# Fitting an antibody to a DUF5348 domain

How can one binding surface satisfy both oily and charged side chains? The site considered here, on a DUF5348 domain-containing protein from an Alicyclobacillaceae bacterium, has both across its strands and loops. An antibody Fv must cover the nonpolar groups while offering partners to the polar groups it takes out of water.

The target sequence: MRTGNLRYDVQTSHWVFENQKEGCHSGEALEFKIGNRYVYGRLEFKTDWYVIFSDARFFLMPEWVYPVRIV

The starting Fv: VH: EVQLVESGGGLVQPGGSLRLSCVASGFTFDDNRMNWVRQAPGKGLEWLSYIVSDDSTIYYADSVKGRFTISRDNAKNSMYLQMNSLRAEDTAVYYCVRGEFELDEDGLDLVFDSWGQGTLVTVSS VL: DIVMTQSPLSLPVTPGEPASISCRSSQSLLYKEYNLLDWYLQKPGQSPQLLIYLVSKRASGVPDRFSGSGSGTDFTLKISRVEAEDVGVYYCMQSYRGRTFGQGTRLEIK

Co-folded model of the target and the binder:
Amino acid sequence: MRTGNLRYDVQTSHWVFENQKEGCHSGEALEFKIGNRYVYGRLEFKTDWYVIFSDARFFLMPEWVYPVRIV
Amino acid sequence: EVQLVESGGGLVQPGGSLRLSCVASGFTFDDNRMNWVRQAPGKGLEWLSYIVSDDSTIYYADSVKGRFTISRDNAKNSMYLQMNSLRAEDTAVYYCVRGEFELDEDGLDLVFDSWGQGTLVTVSS
Amino acid sequence: DIVMTQSPLSLPVTPGEPASISCRSSQSLLYKEYNLLDWYLQKPGQSPQLLIYLVSKRASGVPDRFSGSGSGTDFTLKISRVEAEDVGVYYCMQSYRGRTFGQGTRLEIK
């Protein structure tokens, strides 16, 4: 497992893991750090980016940096 | 148990410098963003700066920008605040604060869930 | 900058009575479906502690006599029956753009 930061790149309009050249795709899964736990989430794009946790949708704030983990 | 312990406060003359430290324990320090918040005696709270786990996203409040520098050393579970060109209005208790995501059915929020005890900085002639 | 304004700044309360604290922001804190407004309590001689997040959600260990409400620019913290351990300074904080605290409301037993 590899932990890192997920950031929004305004140039490409994609969320980028660490310093990777290509952004995440819609449908890509990763774990988000929520409290003491990493919660499995799927990134989705429909008009805006959001993450799906347990069938619920949560919009991401472009100005925030999200600590994540890649399986 | 989460603990944040600040140190390095003291009495300093205007124009002087101090370096504050915060040592963390009880959680994986490398995964968390960290913040400095201050409180002037008898006054409210002011958010000063934050740093994410890899020190690449750093914010400074306008009141301290150019004078204060936040940094971290993940190997030592530590965060620092280098304060230069200190002024009387910088007199305050300085808190080390952990930022953490909280999830609810209605949203996802980034809160200040753990605070240190604070360290007092007094800037006086 | 988003300015947060609290009312009242001083709130003397008799134990067992309700208390209500208002917080108003200079612009809407609604991001899509959620309002990014939190409440912190600083008890005498202590560091601040998280009380309420996302307007109405109680942090771990916070008694259910504390409740929060509001949307957009107007938010309220209520204590249904004030107890002696509730004394301290209450701060609202916005996290929509940066972080800004209100001036604080000092709750005192009269």

The structures and binding effects below come from computation, so they are plausible estimates and not measurements. Numbering runs sequentially along each chain. Antibody residues are marked heavy or light, and all others belong to the target. Each variant is built on and compared with the reference, the best design up to that point.

## Heavy-chain loops beside target R7

What happens when the starting design takes heavy D54T and light S95I? The pair is predicted to diminish binding. Heavy D54 forms a salt bridge with R7, despite lying near the like-charged E18. Threonine makes no lasting contact, and heavy S53 loses its hydrogen bond to N5. Light I95 reaches W64, which serine only grazes, but light L36 lets go of that ring. Either mutation could be responsible.

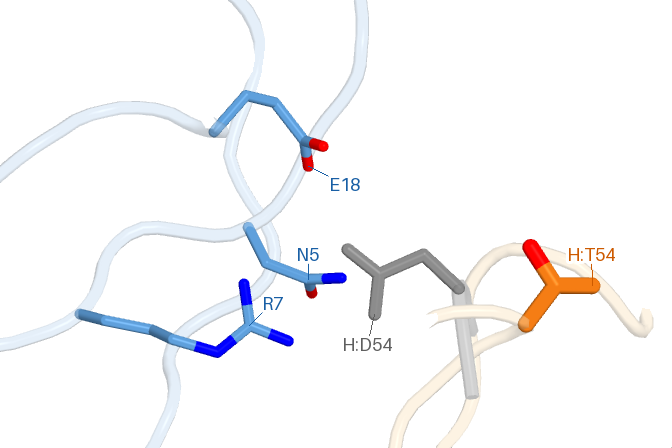
Heavy D54T near target N5, R7 and E18, with the old side chain gray, the new one orange and target residues blue. The close-ups each come from a single predicted structure, whose polar contacts are dashed; some don't hold up in repeat predictions, and the text doesn't count them.

How does heavy R33H/S56D fare? It outperforms the start by a wide margin in silico and becomes the reference. Heavy H33 keeps the arginine's hydrogen bond to the V65 backbone and adds contact with V65 and P67. Heavy D56 turns a hydrogen bond with R7 into a salt bridge, although heavy T57 loses its contacts. A compact ring on a nonpolar patch and an acid facing arginine both make chemical sense, but their contributions cannot be separated.

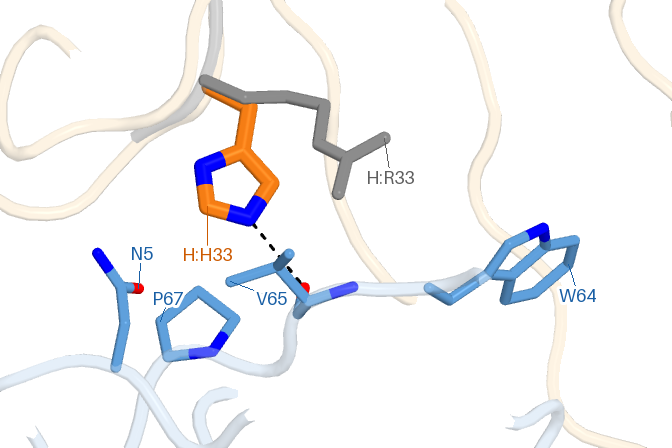
Heavy R33H with target N5, W64, V65 and P67.

## Light-chain loops along target F59 to W64

What does light Y31W/S95R do? It is predicted to diminish binding sharply. Light Y31, in CDR-L1, lies across F59, L60 and M61 and hydrogen-bonds to the L60 backbone. Tryptophan extends the coverage to P62 but loses that bond. Light R95 meets W64, and again light L36 loses the ring. The added contact apparently fails to make up for what is displaced.

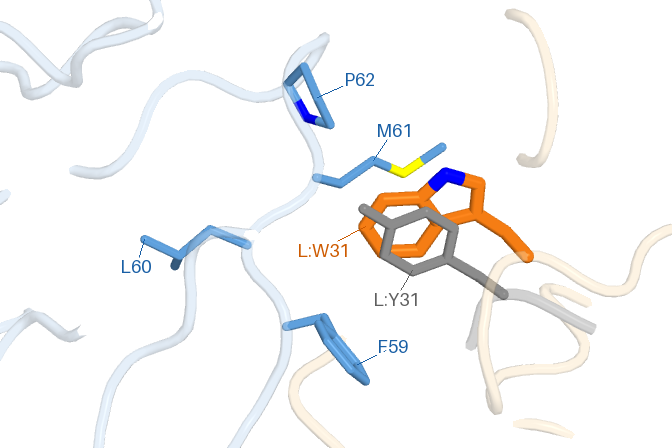
Light Y31W with target F59, L60, M61 and P62.

And heavy D104E with light L36W? This variant also falls far behind the reference in silico. Heavy position 104 only brushes F58 with either acid. Light W36 touches M61 and W64 just as leucine does, but light Y31 loses its hold on L60 and heavy L108 leaves Y66. The bulky ring may be crowding its neighbors.

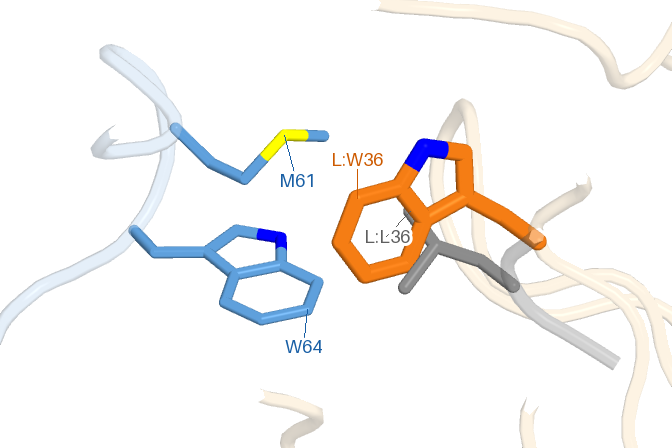
Light L36W with target M61 and W64.

## Around target K33, F58 and D48

What comes of lengthening two acids, with heavy D31E/D106E? The change is predicted to boost binding, and this variant is now the reference. Heavy E31, in CDR-H1, retains the contact with K33 and the hydrogen bond to Y38, and now also rests against that tyrosine. Heavy position 106 stays at the fringe of F58. The extra reach at 31 is the visible difference, though neither mutation is tested alone.

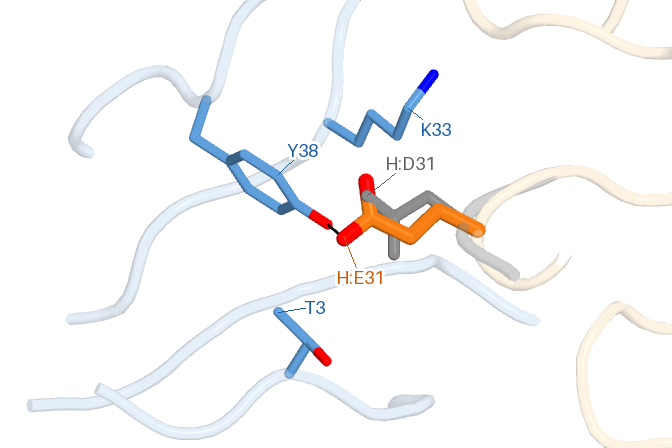
Heavy D31E with target T3, K33 and Y38.

Does heavy L108I with light K32H make a difference? Predicted binding is essentially unchanged, so the reference stays. Heavy position 108, in CDR-H3, trades Y66 for F58, one aromatic partner for another. Light H32 replaces the lysine's salt bridge to D48 with a hydrogen bond and stays against F59, while light E33 slips off that ring. These look like roughly even exchanges.

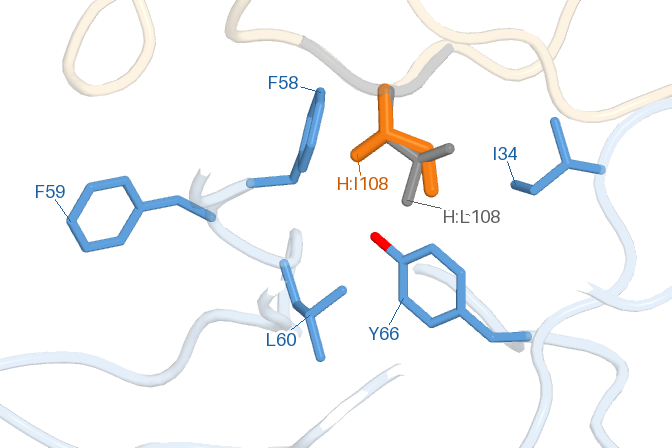
Heavy L108I with target I34, F58, F59, L60 and Y66.

What if light K32H is paired with light S95Y? Now the variant underperforms badly in silico. The histidine behaves as before, which casts suspicion on the tyrosine. Light Y95, in CDR-L3, presses against W64, and light L36 once more loses that contact, suggesting that the two compete for space.

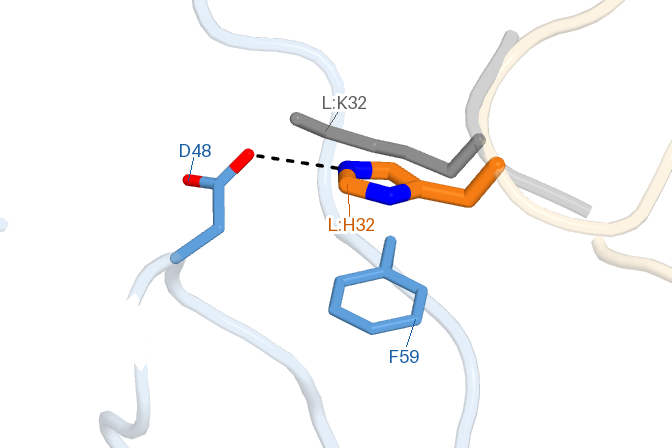
Light K32H with target D48 and F59.

## Target W64 and the flanking surfaces

Where does heavy L110R with light Y31V lead? It underperforms the reference in silico. Heavy R110 still lies against W64, but puts a charge where leucine was. Light V31 keeps F59 and M61 but loses L60, having no hydroxyl to offer its backbone. Light L36 also comes away from M61. Both mutations are plausible causes.

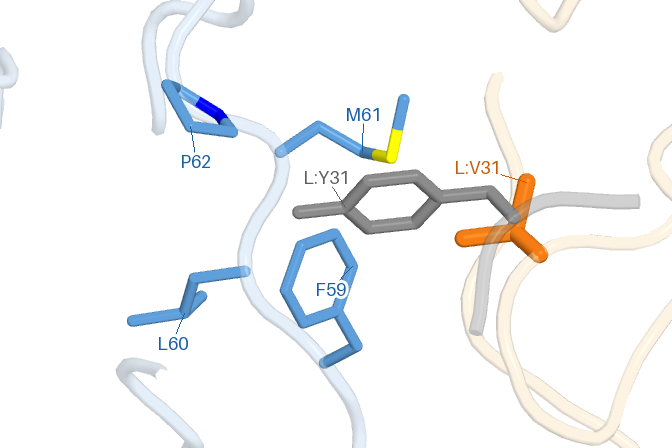
Light Y31V with target F59, L60, M61 and P62.

How about heavy E102F/L110N? The prediction hardly moves. Heavy position 102 only skims I34 and G35 with either side chain, so the new ring finds little to cover. Heavy N110 gives up most of the leucine's contact with W64, which suggests that this contact is dispensable.

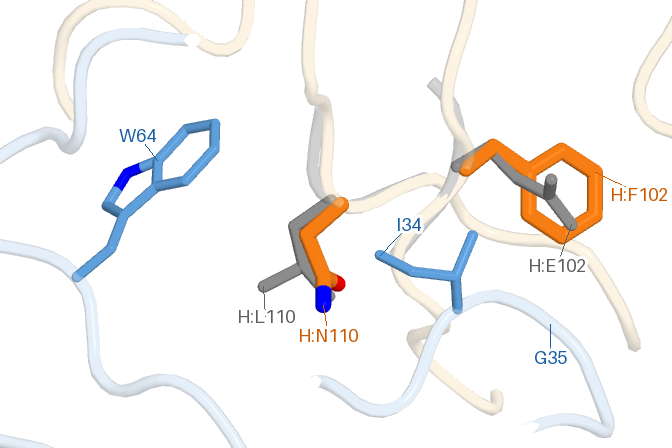
Heavy E102F and L110N with target I34, G35 and W64.

What is the effect of heavy E31V/L110W? This variant ties with the reference in silico. Heavy V31 keeps K33 but loses Y38, while heavy W110 takes over the leucine's place on W64. Either the Y38 contact matters only modestly or the tryptophan offsets its loss.

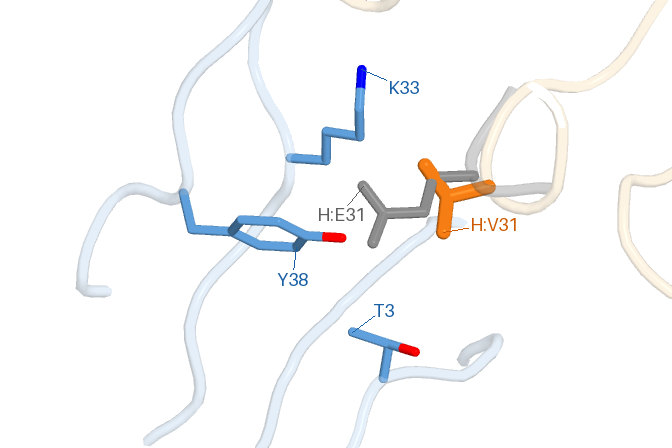
Heavy E31V with target T3, K33 and Y38.

What follows from heavy D109S with light K32H? Predicted binding holds steady. Heavy position 109 is peripheral to W64 before and after, and light H32 again hydrogen-bonds to D48. This second neutral result suggests that the salt bridge there is optional, and strengthens the case against light S95Y.

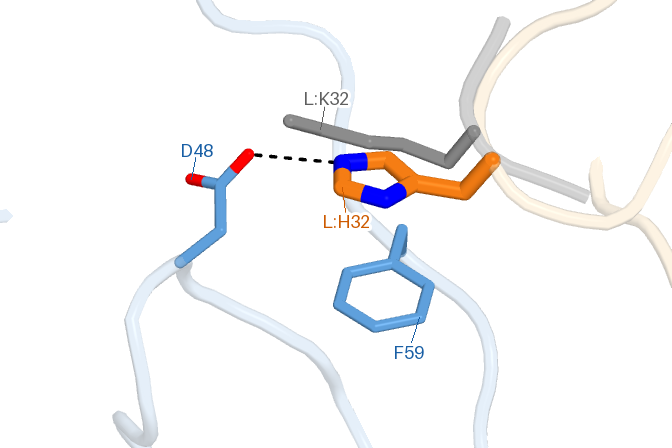
Light K32H with target D48 and F59.

How does heavy L108F with light S95K compare? It comes out about level in silico. Heavy F108 spreads beyond Y66 to F32, I34, V51, F53 and F58, but light Y31 shifts toward P62 and away from F59 and L60. Gains on one side may cancel losses on the other. Light K95 makes no persistent target contact and, unlike the other replacements there, leaves light L36 on W64.

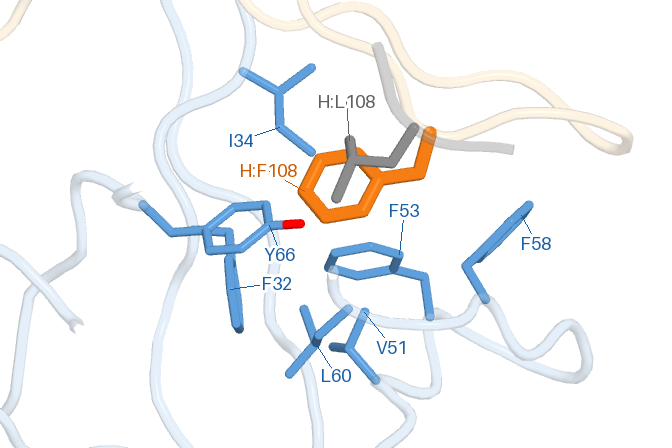
Heavy L108F with target F32, I34, V51, F53, F58, L60 and Y66.

## The N5 strand and the loop around M61

What does heavy D54E/L110P bring? It is predicted to diminish binding greatly, and the antibody shifts on the target. In the reference, heavy D54 engages both N5 and R7. Glutamate holds neither despite having the same charge, and heavy S53 loses N5 too. Heavy P110 still touches W64, but proline restricts the backbone and could reshape CDR-H3, so the cause remains uncertain.

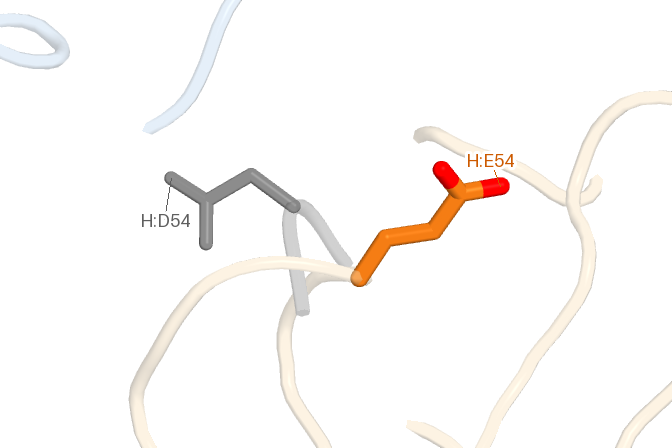
Heavy D54E, with the old binder overlaid on the new pose and no target residue near enough to draw.

What about heavy S53N with light Y34N? Neither a gain nor a loss is predicted. Heavy N53 preserves the hydrogen bond to N5. Light N34 drops the tyrosine's bond to the F59 backbone, light Y31 slides toward P62, and heavy N32 loses its bond to K33. The contacts do not explain why these losses cost so little.

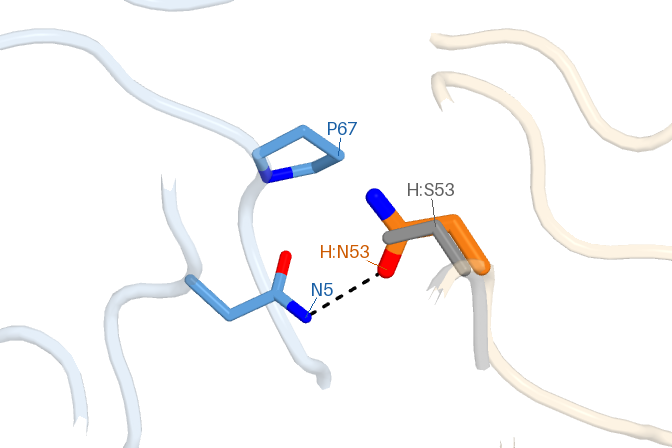
Heavy S53N with target N5 and P67.

What happens with heavy E31W/E100L? The variant underperforms severely in silico. Heavy W31 leaves K33 and Y38 for T3, G4, N5 and E18, while heavy S53 and D54 lose their bonds to N5 and R7. Heavy L100 stays on G35 but cannot form the glutamate's salt bridge with K33. Both basic target residues thus lose an acidic partner, a likely reason for the drop.

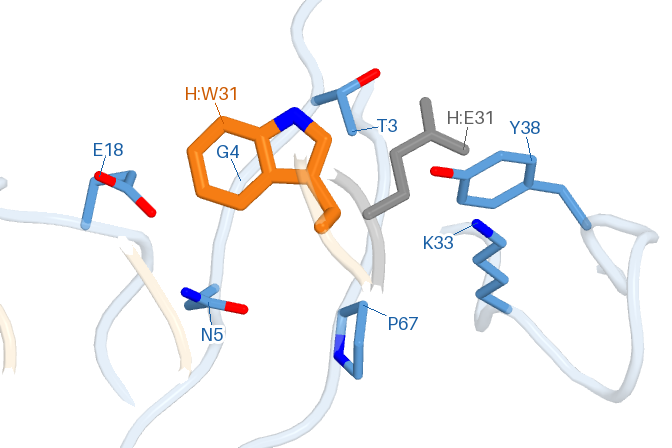
Heavy E31W with target T3, G4, N5, E18, K33, Y38 and P67.

How does heavy D109N/L110A turn out? It is predicted to diminish binding. Heavy position 109 remains marginal to W64, heavy A110 scarcely reaches the ring, and heavy L103 leaves I34. Yet the variant with heavy L110N loses the same contacts without penalty, so contacts alone do not account for this result.

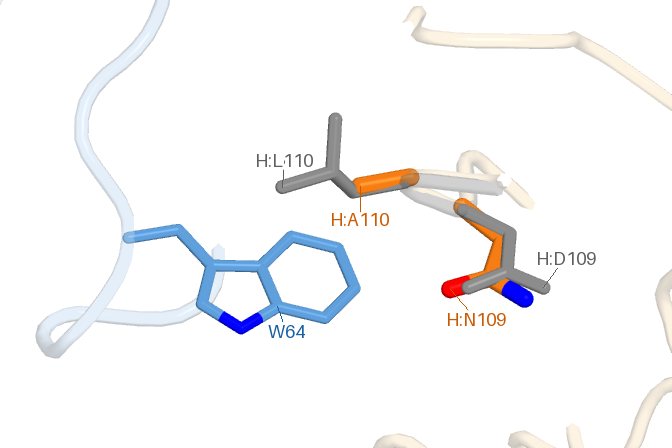
Heavy L110A and D109N with target W64.

What results from heavy D54S with light Y31Q? The pair trails the reference in silico. Heavy S54 hydrogen-bonds to N5 and E18, removing the like-charge pairing but also the salt bridge to R7. Light Q31 retains only a glancing touch on M61 in place of the tyrosine's broad coverage. Both sides of the interface give something up, and either loss could matter.

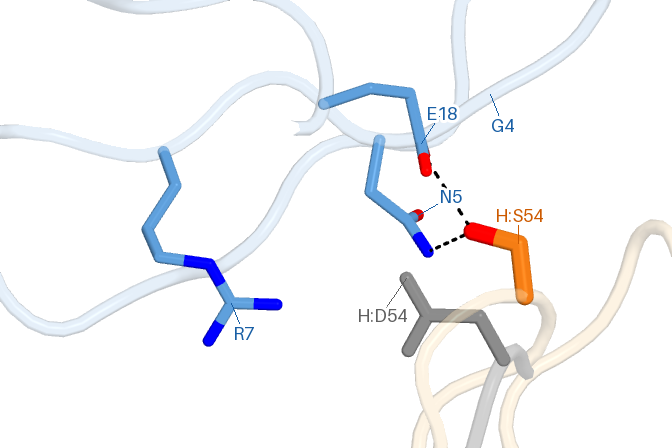
Heavy D54S with target G4, N5, R7 and E18.

And light Y31R/Y34F? Predicted binding stays about the same. Light R31 loses L60, but lies along F59 and M61 and gains a salt bridge with E63, which may compensate. Light F34 exchanges a hydrogen bond to the F59 backbone for nonpolar contact with that residue.

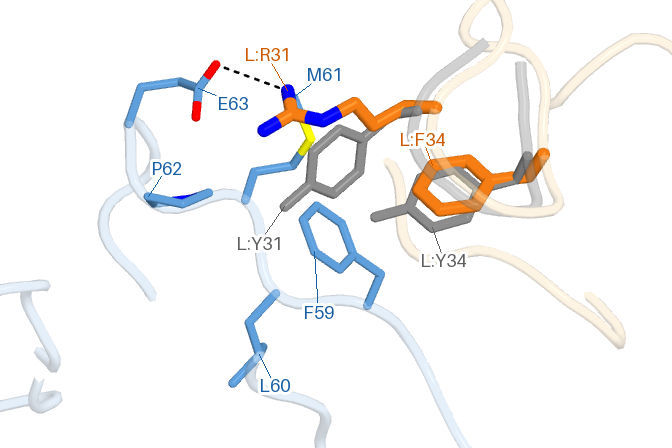
Light Y31R and Y34F with target F59, L60, M61, P62 and E63.

## The whole interface

The best design carries heavy D31E/R33H/S56D/D106E and the original light chain. It far outperforms the start in silico, with a confidently predicted interface. In this model heavy T57 again hydrogen-bonds to R7 and the salt bridge from heavy D56 is absent, so that bridge is an uncertain explanation for the gain.

Its sequence: VH: EVQLVESGGGLVQPGGSLRLSCVASGFTFDENHMNWVRQAPGKGLEWLSYIVSDDDTIYYADSVKGRFTISRDNAKNSMYLQMNSLRAEDTAVYYCVRGEFELDEEGLDLVFDSWGQGTLVTVSS VL: DIVMTQSPLSLPVTPGEPASISCRSSQSLLYKEYNLLDWYLQKPGQSPQLLIYLVSKRASGVPDRFSGSGSGTDFTLKISRVEAEDVGVYYCMQSYRGRTFGQGTRLEIK

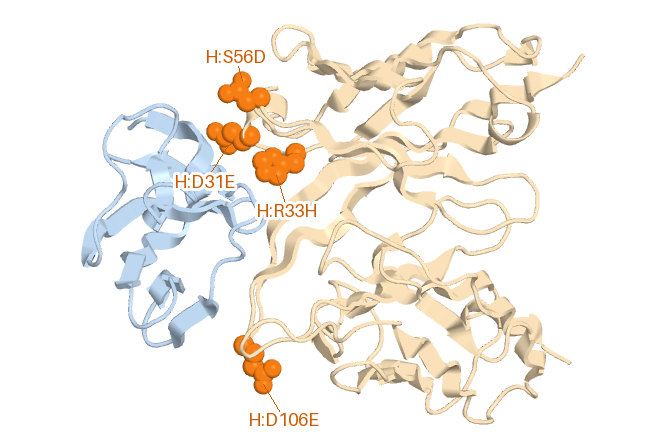
The final complex, with the target pale blue, the binder pale orange and side chains that differ from the start as orange spheres.

What, then, does this target want? On its polar side, the predictions favor well-placed acids: aspartate at heavy 54 for N5 and R7, and glutamate at heavy 100 for K33. Every variant replacing either does worse, though always alongside another mutation. The favored design also has histidine at heavy 33 against V65 and P67, aspartate at heavy 56, and glutamate at heavy 31 reaching Y38, where valine appears tolerable.

On the nonpolar side, heavy F101 covers W64, Y66 and P67, and heavy L103 covers I34, F53 and F58, though neither is tested by mutation. The predictions favor leucine at light 36 against M61 and W64. At light 31 they favor a side chain that spans F59 and M61 and adds a polar bond, as tyrosine and arginine do. Light 32 and 34 and heavy 53 and 108 look more permissive.

The changes to avoid, according to these predictions, are side chains at light 95 that push onto W64, tryptophan at light 31, light 36 or heavy 31, and possibly proline, alanine or arginine at heavy 110. Extra contact is not favored when it displaces interactions already in place.